Redesigning a minibinder against ferredoxin

The target was a bacterial ferredoxin: MTRDIAGLTVEIDRTLCIGSGSCVGLAGEIFEIDEQNLVRFQEDPPDIDPERLKEACAVCPVDALRVYDDDEQVVP

The starting minibinder had this sequence: SSALEDEVVRELRRARTREERRAAVRRIMRRLRRLGFSSQEIRRLIARAVVRAGYVPEGFEDVLAGRVRMSAKGARQFKEFWRGVRANQ

Predicted complex (target, then binder):
Amino acid sequence: MTRDIAGLTVEIDRTLCIGSGSCVGLAGEIFEIDEQNLVRFQEDPPDIDPERLKEACAVCPVDALRVYDDDEQVVP
Amino acid sequence: SSALEDEVVRELRRARTREERRAAVRRIMRRLRRLGFSSQEIRRLIARAVVRAGYVPEGFEDVLAGRVRMSAKGARQFKEFWRGVRANQ
């Protein structure tokens, strides 16, 4: 699943997600853990600081999140 | 811990890049599903293995103590998850 946020494209691979909550903790206005214990986007995620968004995605211990600046993958 | 978990830890440690780690996790999940493990069992095993492989999230103890700036919802989910992982070690 993908969403454009803060000028970046964020991709969630729910098949890799272990539900650790790291991204939710650092960017809770963007991410939430659903009833399957997997990460999803909040309904209307605000444009936050793009560096904080990248940090929140980069700390995933299984690298379930990717971030693109235009077509360039910048996370991981 | 089990011999299976030890094998998973070794496989994770062989990954040299984050993309290799992502690929390794995908292979491990696929293998564990073929072996008949439930989704919860797989998530907990991988969580333990990433900790043992040295991928403990920075500030883990500070989050558990409530000293890290996180949303209240995010902090609760993080604590619940990692508390459950540690309790099964």

All structures and binding effects here were predicted by computation, and none was measured in a laboratory.

1. We began with G59H, in the binder's fourth helix, where the glycine had no steady contact with the target. This mutant came out ahead in the prediction and became the baseline. The histidine packed against target V59, and binder R18 gained a hydrogen bond to the backbone of target C60. A larger side chain probably reached surface that glycine had left uncovered.

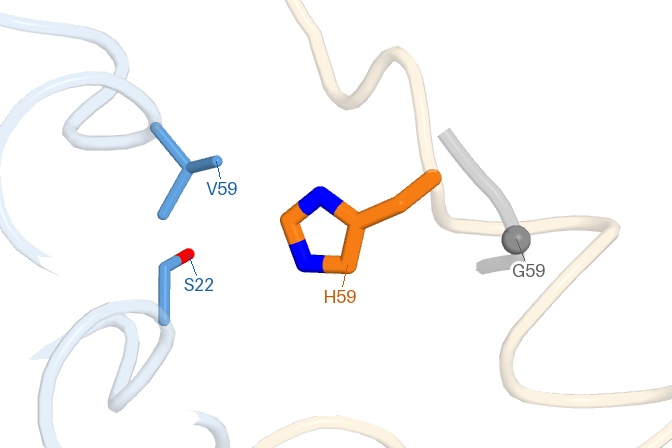
G59H near target S22 and V59, with the old side chain in gray, the new one in orange and target residues in blue. Only one of the repeated predictions is pictured each time, with dashes for its possible hydrogen bonds; the text counts only contacts that most of the models share.

2. Next came R21D and F81W. In the binder's second helix, R21 formed a salt bridge with target D63, while F81, in the fifth, lay against target I18, G19 and S20. The pair was predicted to impair binding severely, and the mutant could not be placed on the target with confidence. Aspartate might have repelled D63, or tryptophan might have been too bulky, but we could not separate the two.

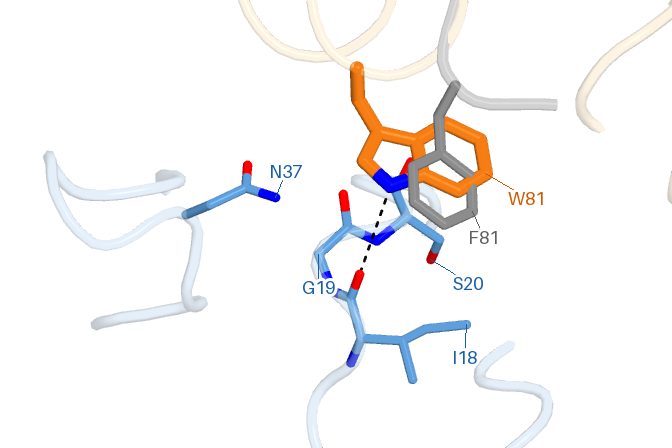
F81W with target I18, G19, S20 and N37.

3. This mutant combined R22I and I46Y. Binder R22, in helix two, formed a salt bridge with target D13, hydrogen-bonded to the D63 backbone, and packed against L16, D63 and the like-charged R66. Binder I46, in helix three, rested on target I18. The mutant fell far behind in the prediction, again without a reliable bound structure. Isoleucine cannot supply arginine's polar interactions, and tyrosine may have crowded I18; either could have been responsible.

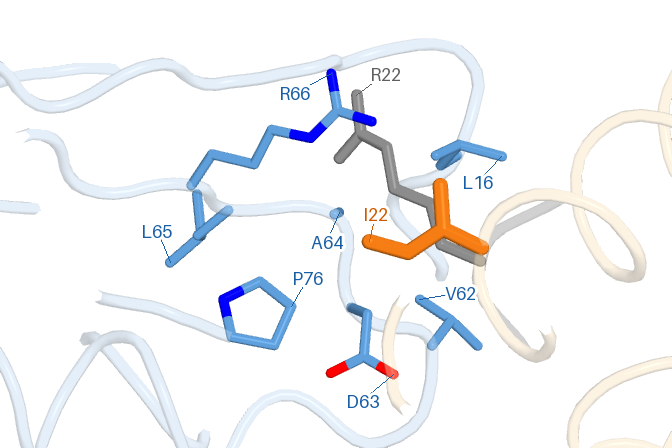
R22I laid onto the baseline's pose, with target residues including L16, D63 and R66.

4. With Y55K and Q77I, we had two residues at the fringe of the interface: loop residue Y55 grazed target P61, and Q77, in helix five, brushed target S20 and V24. Together they were predicted to improve binding, and both entered the baseline. The lysine still only grazed P61, but the isoleucine packed against target I33. Binder R43 gained a hydrogen bond to the target's Q36 backbone and binder P57 settled onto target A58 and C60, although binder R18 lost its bond to C60. The hydrophobic pairing with I33 was a plausible benefit, though it was not tested alone.

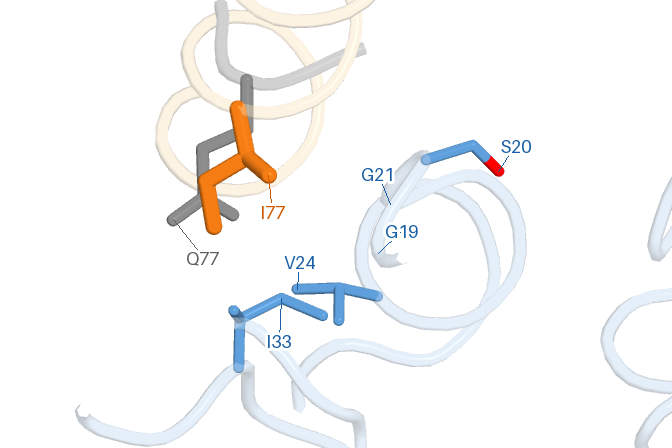
Q77I with target G19, S20, G21, V24 and I33.

5. Then came R18W and K73S. Binder R18, in helix two, formed a salt bridge with target D63, hydrogen-bonded to the A58 backbone and touched P76. K73, in helix five, had no steady partner. The prediction put this mutant far behind. Tryptophan packed against target D63, R66 and P76 without those polar bonds, binder R22 lost its hydrogen bond to D63, and the serine made no lasting contact. Extra packing apparently did not make up for the lost polar interactions, though K73S may also have contributed.

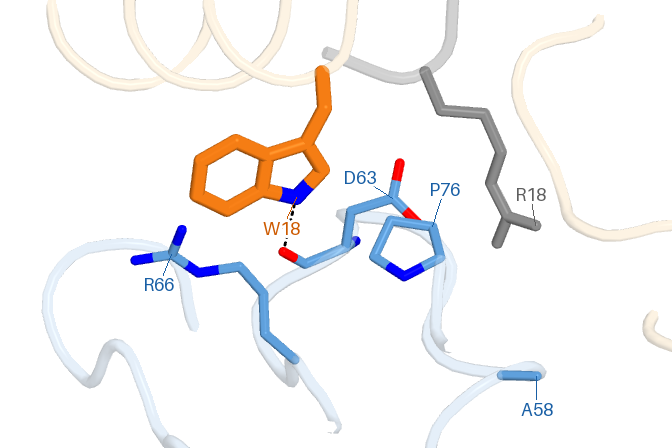
R18W with target A58, D63, R66 and P76.

6. R43Q changed a residue in helix three that packed on target I18 and hydrogen-bonded to the Q36 backbone. On its own, it was predicted to impair binding. Glutamine kept the I18 contact but bonded to target N37 instead, and farther away, binder H59 lost its contacts with target E55 and V59. Arginine's reach or charge may have helped seat the whole binder.

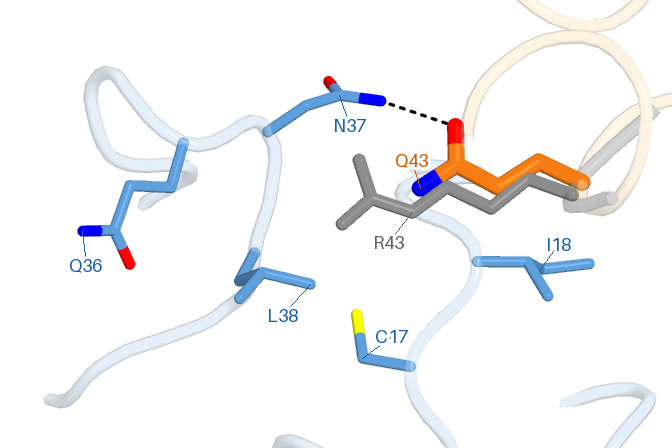
R43Q with target C17, I18, Q36, N37 and L38.

7. R69T replaced a loop arginine that only skimmed target G25 and L26. The mutant came out about level in the prediction, so the baseline stayed. Threonine still skimmed G25, while binder P57 lost some packing. The arginine seemed to contribute little here.

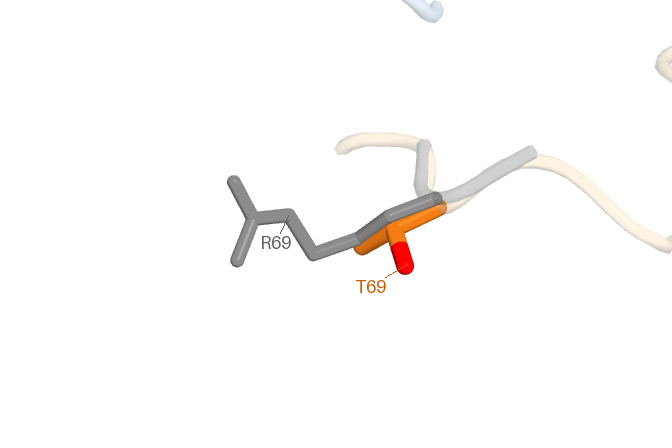
R69T, with no target residue close enough to be drawn.

8. R22K and F81H altered the binder arginine linking target D13 and D63, and the ring covering target I18, G19 and S20. A large impairment of binding was predicted. Lysine still packed on L16 and D63 and stayed near target R66, but made neither the salt bridge nor the backbone hydrogen bond. Histidine kept only S20. Positive charge alone thus did not reproduce arginine's contacts, perhaps because lysine lacks its broad, forked tip, although the smaller, more polar ring could share the blame.

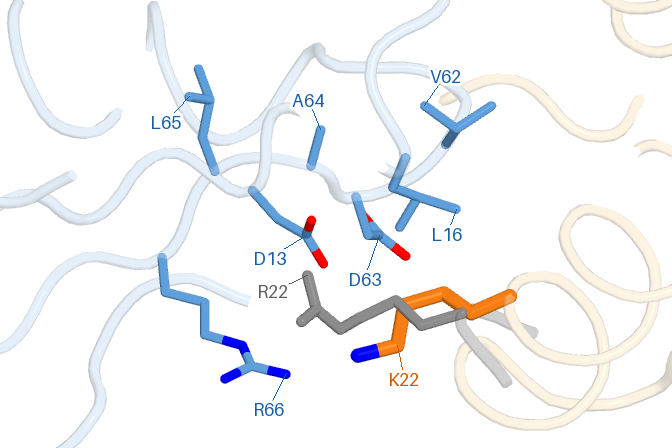
R22K with target residues including D13, L16, D63 and R66.

9. R18G removed the helix-two side chain that contacted target A58, D63 and P76. This mutant came out behind in the prediction. Glycine made only glancing contact with D63, and no other contacts changed. That suggested the arginine's own interactions mattered, though glycine can also loosen a helix.

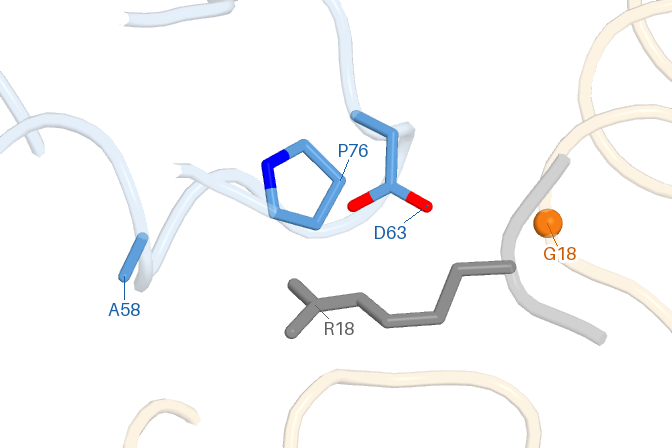
R18G with target A58, D63 and P76.

10. Next were M29L and P57S. Binder M29, in helix two, packed on target L16, and loop residue P57 lay along target A58, V59, C60 and P61. These substitutions were predicted to impair binding. Leucine hardly reached target T15 and L16, serine just brushed A58, and binder I46 lost its packing on target I18. Methionine's length and proline's rigid, nonpolar ring may each have suited these surfaces better.

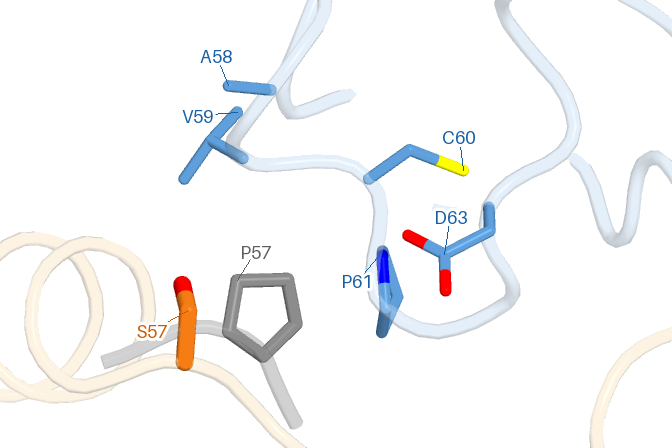
P57S with target A58, V59, C60, P61 and D63.

11. F60K came with G74A. In helix four, F60 packed against target P61; in helix five, G74 lay lightly against target G21, V24 and G25. The prediction placed the mutant behind the baseline. Alanine gained packing on V24, but lysine found no steady partner, and binder P57 slipped off target A58 and C60. Aromatic rings pack well against proline, so that loss was a likely cost, though the added methyl group could also have disturbed the fit.

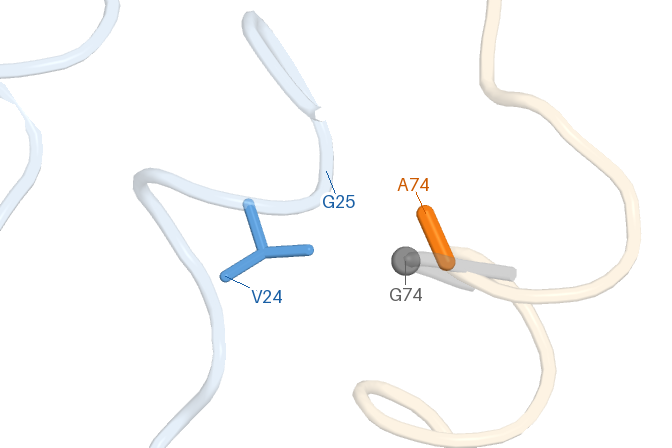
G74A with target V24 and G25.

12. E19R and I46L changed a helix-two glutamate, salt-bridged to target R66, and the isoleucine resting on target I18. Binding was predicted to be greatly impaired. Leucine kept the I18 contact, but the new arginine had no stable partner. Binder R22 lost its polar bonds to target D13 and D63, and binder R26 now sat near target R66. The charge reversal was the likelier culprit, since it removed a counterweight to a cluster of positive charges, but it was not isolated.

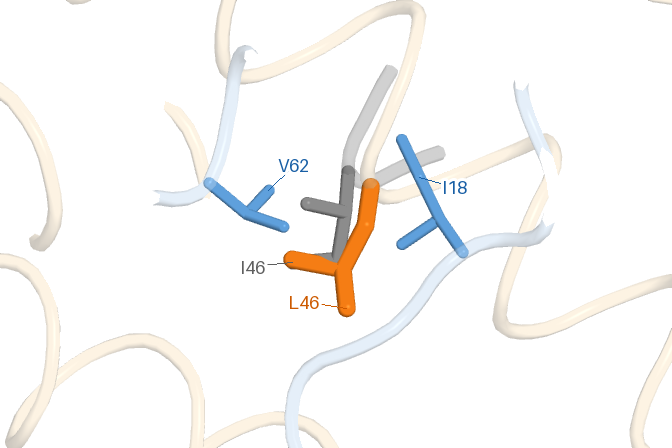
I46L with target I18 and V62.

13. M70K was paired with F81E. The loop methionine packed on target S22, G25 and L26, and the phenylalanine on target I18, G19 and S20. This mutant trailed in the prediction. Lysine retained only G25, and glutamate merely brushed target G19 and N37. Both put a charge where a nonpolar side chain had covered uncharged surface, which probably suited it poorly.

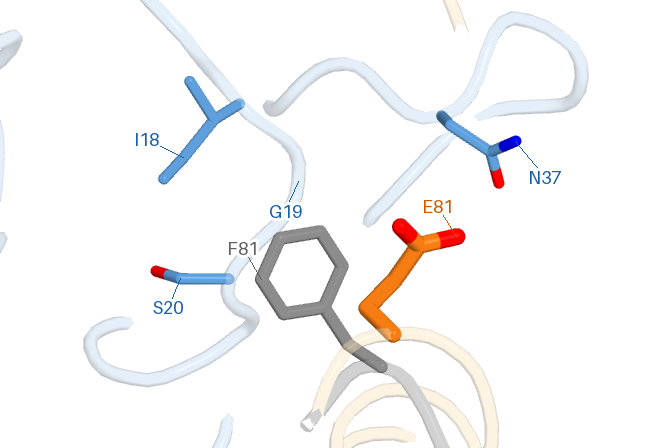
F81E with target I18, G19, S20 and N37.

14. Then we had S71E and G84A. Loop residue S71 made a backbone-to-backbone hydrogen bond with target G25, while G84, in helix five, had no steady target contact. The mutant came out ahead in the prediction, and both substitutions were kept. Glutamate preserved the backbone bond, and alanine made no lasting contact. Binder R26 gained a hydrogen bond to target T15, while binder V68 and M70 lost packing on target L26. These contacts offered no clear explanation, though alanine may have steadied the helix.

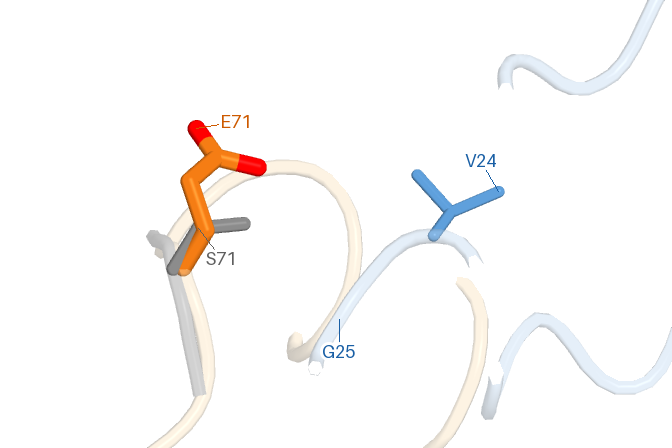
S71E with target V24 and G25.

15. S39D and E61R lay in the binder's third and fourth helices, and neither original residue touched the target steadily. They were predicted to improve binding and joined the baseline. The new residues made no steady contacts either, so the interface did not explain the gain. Longer-range electrostatics or helix stability were possible reasons.

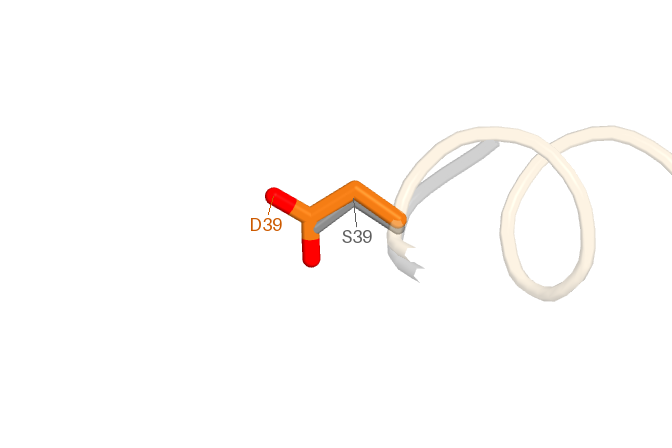
S39D, with no target residue close enough to be drawn.

16. F60K and F81I replaced the binder's rings on target P61 and on target I18, G19 and S20. This mutant came out far behind in the prediction. Neither new residue held a steady contact, the binder shifted on the target, and binder H59 lost its hydrogen bond to target E55. Removing both aromatic anchors probably unseated it, and the nonpolar character of isoleucine did not preserve F81's contacts.

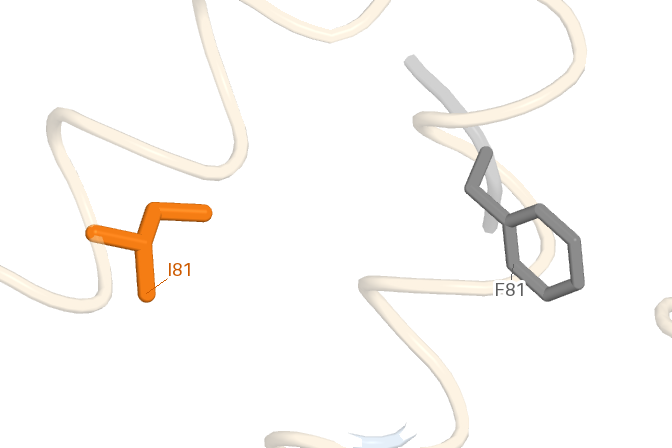
F81I with the old binder laid onto the new pose and no target residue close enough to be drawn.

The best design was mutant 15, carrying S39D, Y55K, G59H, E61R, S71E, Q77I and G84A. It came out far ahead of the starting design in the prediction, with a confidently modelled interface.

Its sequence was: SSALEDEVVRELRRARTREERRAAVRRIMRRLRRLGFSDQEIRRLIARAVVRAGKVPEHFRDVLAGRVRMEAKGARIFKEFWRAVRANQ

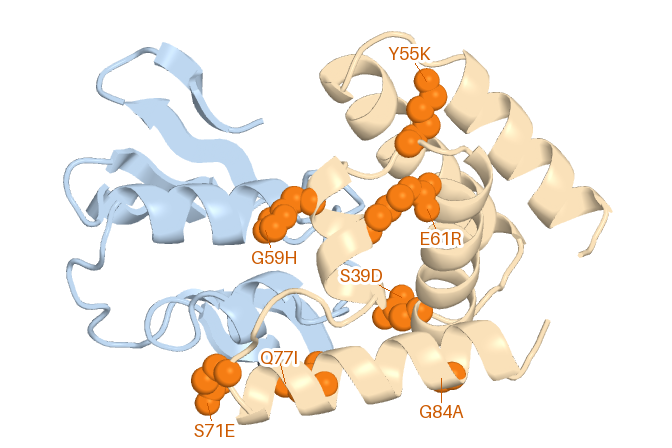
The final complex, with the target in pale blue, the binder in pale orange and side chains that differ from the start as orange spheres.

So what did this ferredoxin want from a binder? The predictions favored arginines at binder positions 18, 21 and 22, facing target D63 and D13, with glutamate at 19 to meet target R66. They also favored arginine at 43, reaching the target's Q36 backbone. Around these, they favored nonpolar packing: binder M29 on target L16, I46 and F81 on target I18 and its neighbors, P57 and F60 on target P61, M70 on target G25, and I77 on target I33. Histidine at binder 59 did better than glycine, reaching target V59 and E55.

The predictions argued against reversing charges in helix two, replacing its interface arginines (even with lysine at 22), or exchanging the phenylalanines at 60 and 81. Single substitutions supported R18, R43 and H59 directly. The other preferences rested on paired substitutions and modelled contacts, and were less certain.